# Nanobody contacts with a Pseudonocardiaceae TetR family regulator

## The starting interface

The starting design is a nanobody (VHH) that sits against a mostly helical surface of a TetR family transcriptional regulator from Pseudonocardiaceae. All structures and binding effects described here are inferred by computation, not observed in experiments. Residues are numbered sequentially along each chain, without an antibody numbering scheme.

Target: MTELGLRERRQRRQRAELVSAGMRLFAERGFDATTVDEVADAAGVSRRTLFRYFGSKGDIVMEWARGTTSLLTAALRTRPLAEEPLTSLHAAFAAMCASIGGSSEDIRSVIEMIERSPSLRPYSLLKHARWEDALAELLAERRPELDPMRAALLARVSVAAFRTALDEWLRAAPGEADPLAEVNRAFALLTRLCPADAAGER

Starting design: QVQLVESGGGLVQAEGSLRLSCLVSGDHFELYLMGWYRQAPGKQREFVARISFLGFTKYADSVRGRFTISKDNSKKTLYLQMGSLQPEDTAVYYCRLAWTEDYWGQGTQVTVSS

Here is the predicted structure of the unmutated complex.
Amino acid sequence: MTELGLRERRQRRQRAELVSAGMRLFAERGFDATTVDEVADAAGVSRRTLFRYFGSKGDIVMEWARGTTSLLTAALRTRPLAEEPLTSLHAAFAAMCASIGGSSEDIRSVIEMIERSPSLRPYSLLKHARWEDALAELLAERRPELDPMRAALLARVSVAAFRTALDEWLRAAPGEADPLAEVNRAFALLTRLCPADAAGER
Amino acid sequence: QVQLVESGGGLVQAEGSLRLSCLVSGDHFELYLMGWYRQAPGKQREFVARISFLGFTKYADSVRGRFTISKDNSKKTLYLQMGSLQPEDTAVYYCRLAWTEDYWGQGTQVTVSS
Repeated sequence: MTELGLRERRQRRQRAELVSAGMRLFAERGFDATTVDEVADAAGVSRRTLFRYFGSKGDIVMEWARGTTSLLTAALRTRPLAEEPLTSLHAAFAAMCASIGGSSEDIRSVIEMIERSPSLRPYSLLKHARWEDALAELLAERRPELDPMRAALLARVSVAAFRTALDEWLRAAPGEADPLAEVNRAFALLTRLCPADAAGER
Repeated sequence: QVQLVESGGGLVQAEGSLRLSCLVSGDHFELYLMGWYRQAPGKQREFVARISFLGFTKYADSVRGRFTISKDNSKKTLYLQMGSLQPEDTAVYYCRLAWTEDYWGQGTQVTVSS
């Protein structure tokens, strides 16, 4: 391990700790109401140190969003190459639910903030677009025989199914719904809506 | 394939401390939801603590304030620091990882004497 490699690993750990502290404060106090100074204080760093990593509060949210993209793409890579793409995409979103700990009230608060706060809507939309692009690119890489339009469509409808599942989960009272169950229901419904395309048009 | 090896259990006096470790083999350690569960004789396995890939923690009410879950991504190790131990904490402790699949360790015995 080089000195540069060790420094980069320490910086990545610090960045992740700042993201976790910032997202927690945003969920507890509201994004607009939370100051950069409060995030720095909660993370045990100076304002100057925080600005070395992030130019704004929004950058913290986008770094969190980048982490969720990595979680999805890594999960998709674990799937068998011969598996139906929609089945693999379903499994990737199920893995994200499992890894996030989606039945926790703390995690629900973060997700609700991201998905329902007007000031965070641009970041949520960009997050979903990045998921779509990353999943489409990975499908095309893994299955070069797929038509590019088909790969893009599969990625986008899978994100739509997940967004629909999240909406249903957030409508329920805290603790009354399981986000994984809603994801499974949404993907089952998607498959029934287009059975010939889901089963045979590969 | 992911394998989990717990260690750090043993016999300890009441009010004492132990640190459990769960060494994980396999890729993508940082992406799992990780947790500790325990099973006392004659009882059902129960949740103790968990930490998400983002570092969010949750604890059972019975251990809140006494136990701390943490992880070290570079060492691929999950920890449970247990303080102010009581005889009621006596159990086999299991680590669990959840993401693309659900993995359980073999367990490590913790015995708290009065």

The binder uses all three of its complementarity-determining loops (CDRs). In CDR1, L31 packs on target L71 and makes a backbone hydrogen bond to target S99, while L33 rests on target S99 and G101.

In CDR2, R50 hydrogen-bonds to target S104, and F53 lies against target L71 and I100. Binder L54 meets target W64 and forms a backbone hydrogen bond to target S20, and binder F56 covers target R24, I107 and V110. In CDR3, W99 spans target L71, A74, A75, A95 and S99, with binder T100 alongside on target A75.

Mutations always refer to the binder. Each mutant is built on and compared with the incumbent, the best design so far.

## The surface around target L71

If F53P is made, the binder is predicted to bind the target far worse. The phenylalanine packs on target L71 and I100, whereas the proline mutant cannot be placed on the target with confidence. Proline offers less nonpolar surface and restricts the backbone, and either effect could unsettle CDR2 in this background.

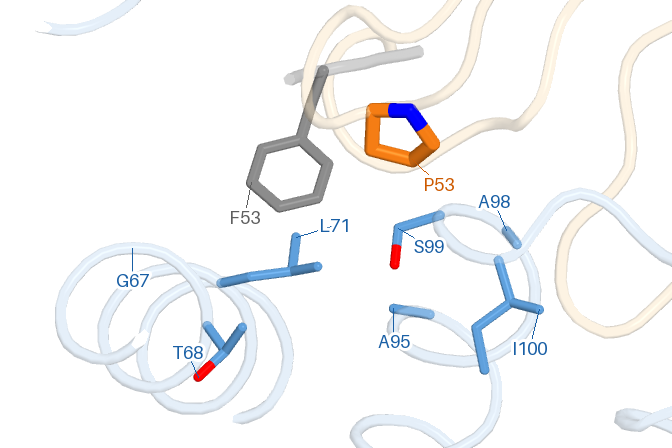
F53P near target L71 and I100, with the old side chain in gray, the new one in orange and target residues in blue. Dashes in these pictures mark polar contacts in a single prediction; the text counts only contacts that most of the models share.

For W99V, the computed change in binding is a large decrease. The tryptophan lies across target L71, A74, A75, A95 and S99, and no reliable binding mode emerges with valine. Alanines leave room on a helix surface for a broad ring, and the short, branched valine probably cannot cover the same area.

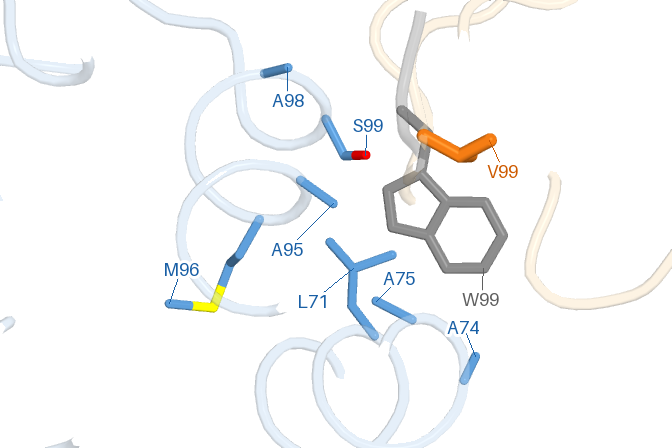
W99V beside target L71, A74, A75, A95 and S99.

The predicted consequence of L31F is greatly strengthened binding. Phenylalanine keeps the leucine's contact with target L71 and the backbone hydrogen bond to target S99, and it also reaches target S70 and A74. The larger ring plausibly buries more of this helix face without disturbing the loop. This mutant becomes the incumbent.

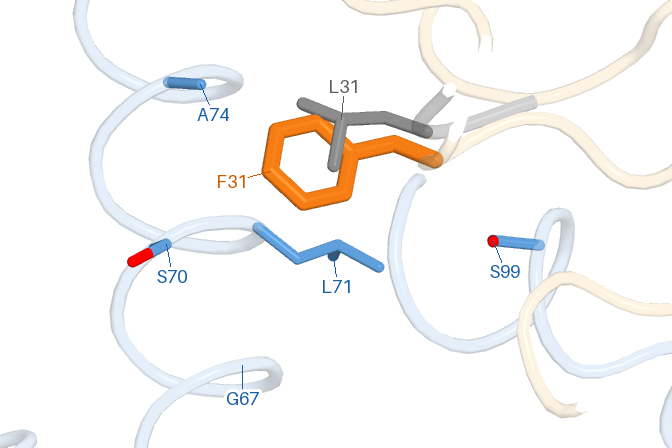
L31F beside target S70, L71, A74 and S99.

## The loops around target S99

With Y32L/L33A/F53M/W99F in the binder, modelled affinity falls sharply. In the incumbent, Y32 only grazes target S99, but L33 packs on target S99 and G101, F53 on target T68, L71, S99 and I100, and W99 on its alanine-rich patch. The mutant has no dependable placement. Trimming side chains in all three loops may remove too much packing, though no single mutation can be blamed.

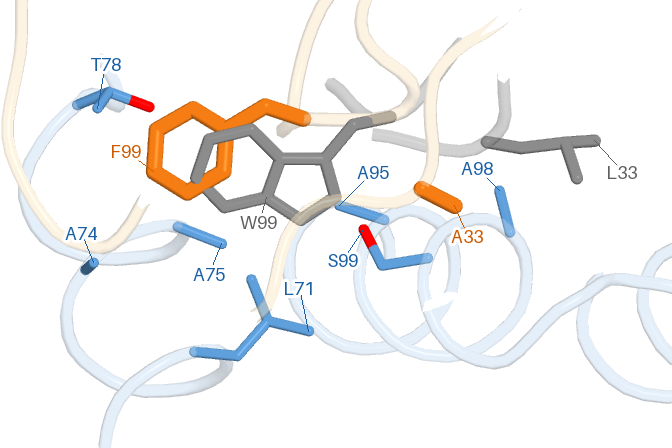
W99F and L33A, with target L71, A74, A75, A95, A98 and S99.

A binder carrying L33A/R50Y/F56L/T100E is expected to bind far worse. The mutations shorten L33, replace the lightly engaged R50, remove the F56 ring from target R24, D106, I107 and V110, and put a charge where T100 meets target A75. The resulting complex is too uncertain to read. Lost packing and an acid beside a nonpolar residue are both possible causes.

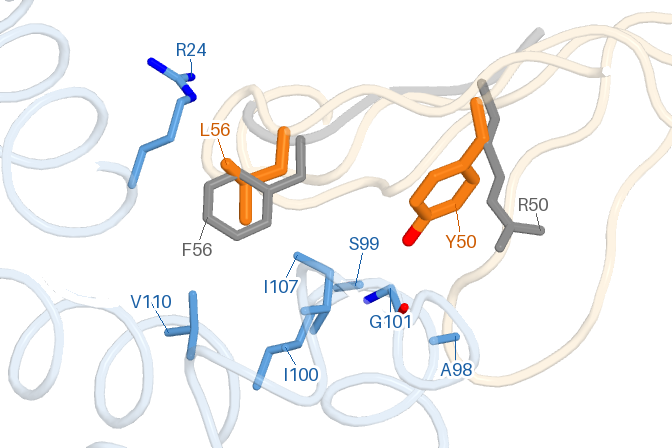
F56L and R50Y, with target R24, G101, I107 and V110.

The predicted effect of L33Y/S52H/F56T/W99M is a large drop in binding. Bulkier rings replace L33, which packs on target S99 and G101, and S52, which only skims target S99, I100 and I107. Meanwhile, the broad aromatic contacts of binder F56 and W99 give way to smaller side chains. With no trustworthy model of the complex, crowding cannot be told apart from lost packing.

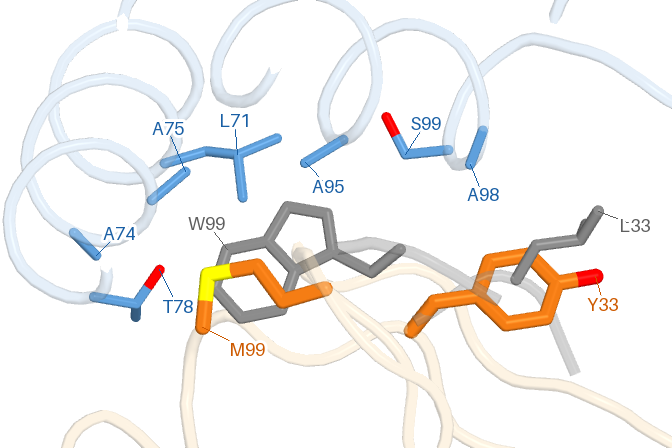
W99M and L33Y, with target L71, A74, A75, A95 and S99.

A98F results in much weaker computed binding. Both the old and the new side chain make only marginal contact with the target's A98 and S99. Nearby, binder W99 loses target A95 and binder T100 gains target T78. The added bulk may shift CDR3, but these small contact changes do not explain the size of the loss.

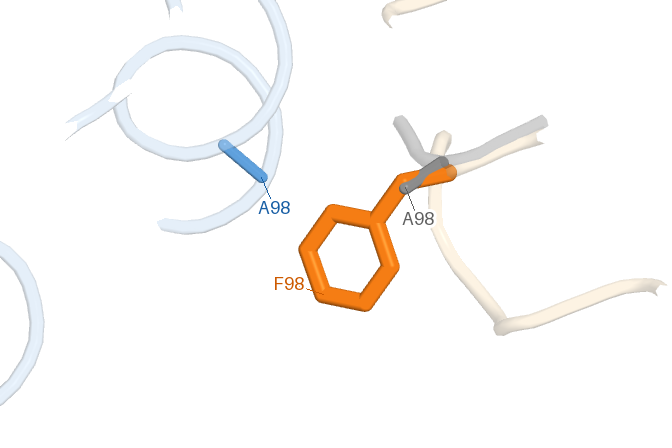
The binder mutation A98F beside the target's own A98.

## CDR2 and its neighbors

When L54F is introduced, predicted affinity holds about level. In the incumbent, leucine packs only on target W64. Phenylalanine keeps that contact, adds target T68 and I100, and restores the backbone hydrogen bond to target S20 seen in the starting design. The site evidently has room for a ring, but the extra contacts bring no clear benefit, and the incumbent stays.

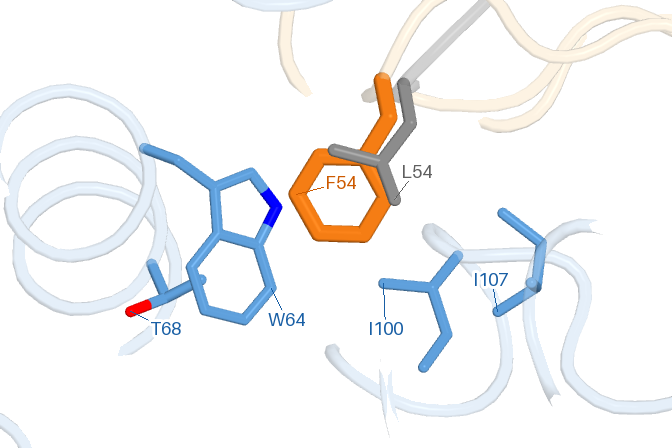
L54F beside target W64, T68, I100 and I107.

If F31Y/F53A/L54N/T100D is made, the binder is predicted to bind far worse. F31 gains a hydroxyl near target S70, L71 and A74, and F53 loses the ring that lies on target L71 and I100. Polar groups also replace L54 at target W64 and T100 at target A75. No convincing complex forms, perhaps because the combination is a poor match for these largely nonpolar patches.

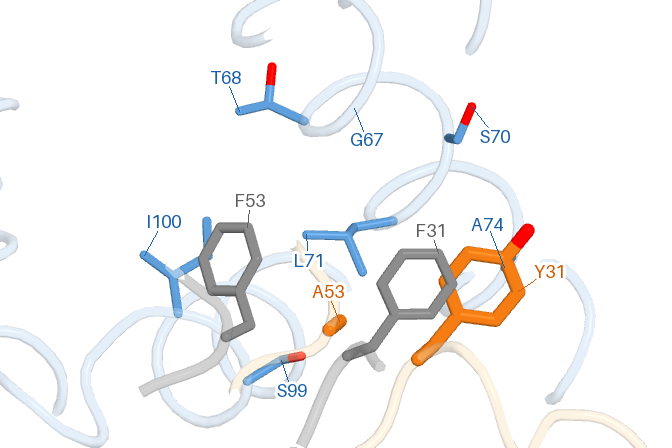
F31Y and F53A, with target T68, S70, L71, A74, S99 and I100.

For F31Y/L54I/F56K/T57W, the modelled change in binding is a large decrease. Binder Y31 keeps the contacts of F31, I54 holds target W64 and adds V110, and W57 brushes target D106 as lightly as the threonine does. Binder S52 also comes to rest on target I100.

The conspicuous loss is at binder position 56, where lysine makes no lasting contact in place of a ring packed on target R24, D106, I107 and V110. A flexible cation probably suits the nonpolar residues and nearby arginine poorly, although this mutation is not tested alone.

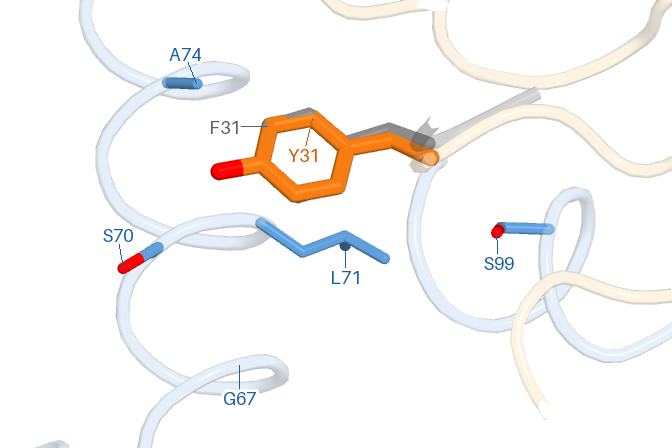
F31Y beside target S70, L71, A74 and S99.

The expected consequence of G55Y is essentially preserved binding. Glycine has no stable contact with the target, while tyrosine reaches target A16. A contact with one small side chain may bury too little surface to matter, and the mutant does not displace the incumbent.

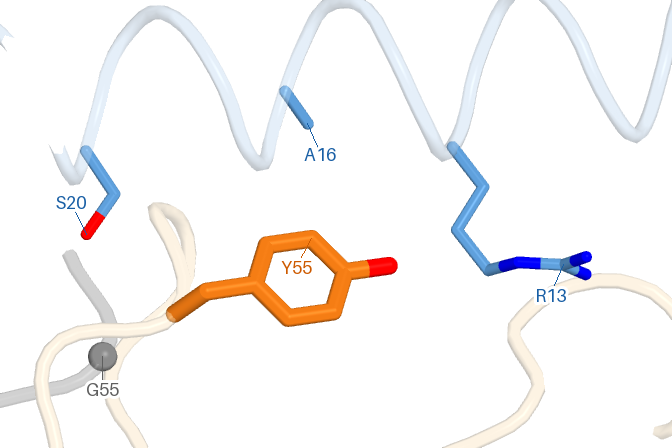
G55Y near target R13, A16 and S20.

With S52G/F53P/L54F/G55Y in the binder, predicted affinity rises, and this mutant becomes the incumbent. Binder G52 only grazes target S103, while P53 retains target L71, S99 and I100 but gives up T68. Binder F54 packs on target W64, G67, T68 and I100 and makes the backbone hydrogen bond to target S20, and Y55 meets target A16. Elsewhere, binder L33 gains target G102 and S103, and binder R50 hydrogen-bonds to the backbone of target G102.

Alone, L54F and G55Y are about neutral, and F53P is strongly unfavorable in the starting design, which lacks F31. The mutations therefore appear to depend on their context. A flexible glycine may let the loop accommodate proline while F54 takes over target T68, but no individual mutation can be credited.

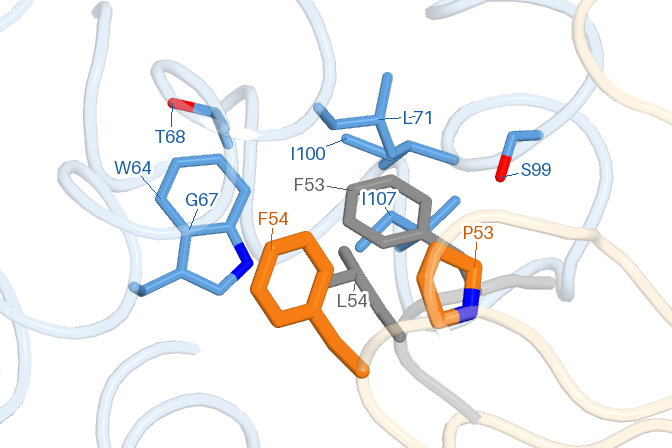
L54F and F53P, with target W64, G67, T68, L71, S99 and I100.

A binder with R50G/G52F/Y55H/F56S is expected to bind far worse. It loses the arginine that hydrogen-bonds to the backbone at target G102 and S103, as well as the ring on target R24, D106, I107 and V110. It also adds bulk at the glycine and changes the ring facing target A16. Its position on the target is unresolved, so any of these changes may contribute.

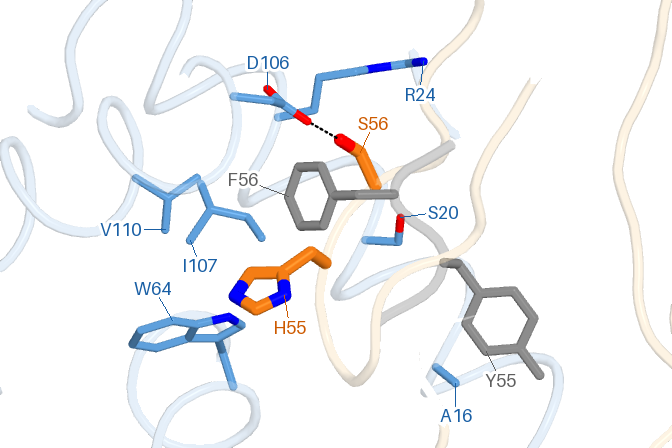
F56S and Y55H, with target A16, R24, D106, I107 and V110.

The computed change for F31P/Y32V/F56L/T57N is a steep decrease in binding. Binder Y32 and T57 have only glancing contacts to lose, whereas F31 covers target S70, L71 and A74 and F56 covers the patch around target I107. No credible binding mode remains. Removal of these two rings is a likely cause, and proline may also distort CDR1.

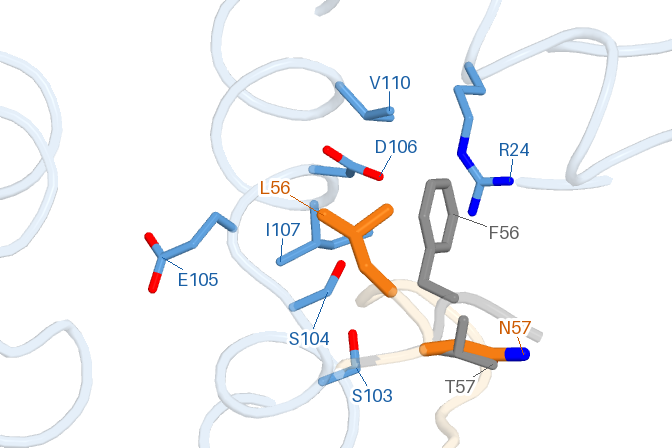
F56L and T57N laid onto the earlier design's pose, with target R24, S103, S104, D106, I107 and V110.

The predicted consequence of F54Y is greatly weakened binding. Tyrosine keeps target W64 and the backbone hydrogen bond to target S20, adds target V19, and hydrogen-bonds to the backbone of target W64. However, it loses the phenylalanine's packing on target G67, T68 and I100. Binder P53 also loses target L71 and binder K58 loses target S104, while binder L33 gains target A98. Accommodating the hydroxyl seems to move the ring and its loop, at a cost that the new hydrogen bond does not repay.

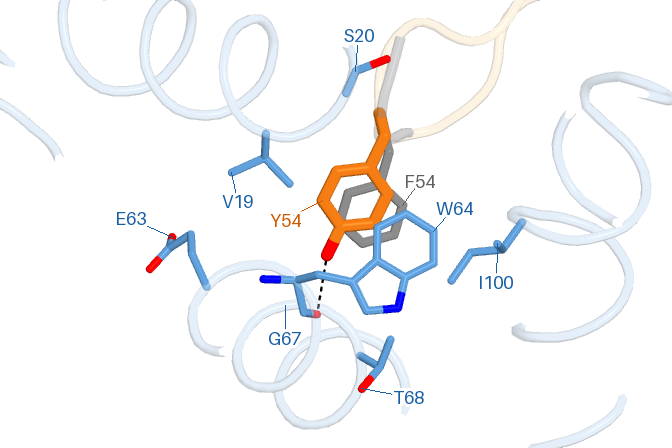
F54Y beside target V19, S20, W64, G67, T68 and I100.

## The final design

The best design carries L31F/S52G/F53P/L54F/G55Y. It is predicted to bind far better than the start, and its interface is modelled with confidence. Its framework also touches the target, with binder K71 making a backbone hydrogen bond to target R13 and binder S74 a hydrogen bond to target R9.

Final design: QVQLVESGGGLVQAEGSLRLSCLVSGDHFEFYLMGWYRQAPGKQREFVARIGPFYFTKYADSVRGRFTISKDNSKKTLYLQMGSLQPEDTAVYYCRLAWTEDYWGQGTQVTVSS

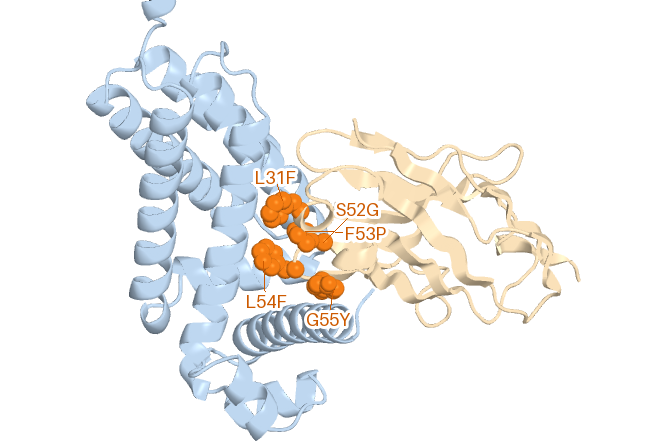
The final complex, with the target in pale blue, the binder in pale orange and the side chains that differ from the start as orange spheres.

## What the target wants from a binder

The predictions favor broad, nonpolar rings on the target's helices. The clearest cases are binder F31 on target S70, L71 and A74, and binder W99 on the adjoining alanine-rich patch. Binder F56, on target R24, D106, I107 and V110, also appears worth keeping, although its replacements all come with other mutations.

In CDR2, the models favor G52, P53, F54 and Y55 as a set, with F54 lying between target W64 and I100. Beside them, binder L33 supplies packing and R50 supplies hydrogen bonds around target G102 and S103, though neither is tested alone.

The predictions argue against a small side chain at binder position 99, a bulky ring at 98, a hydroxyl on the ring at 54, and proline at 53 in the unchanged starting design. They also disfavor shrinking or adding polarity to several packing residues at once. On this target, an added contact or hydrogen bond does not by itself imply stronger predicted binding.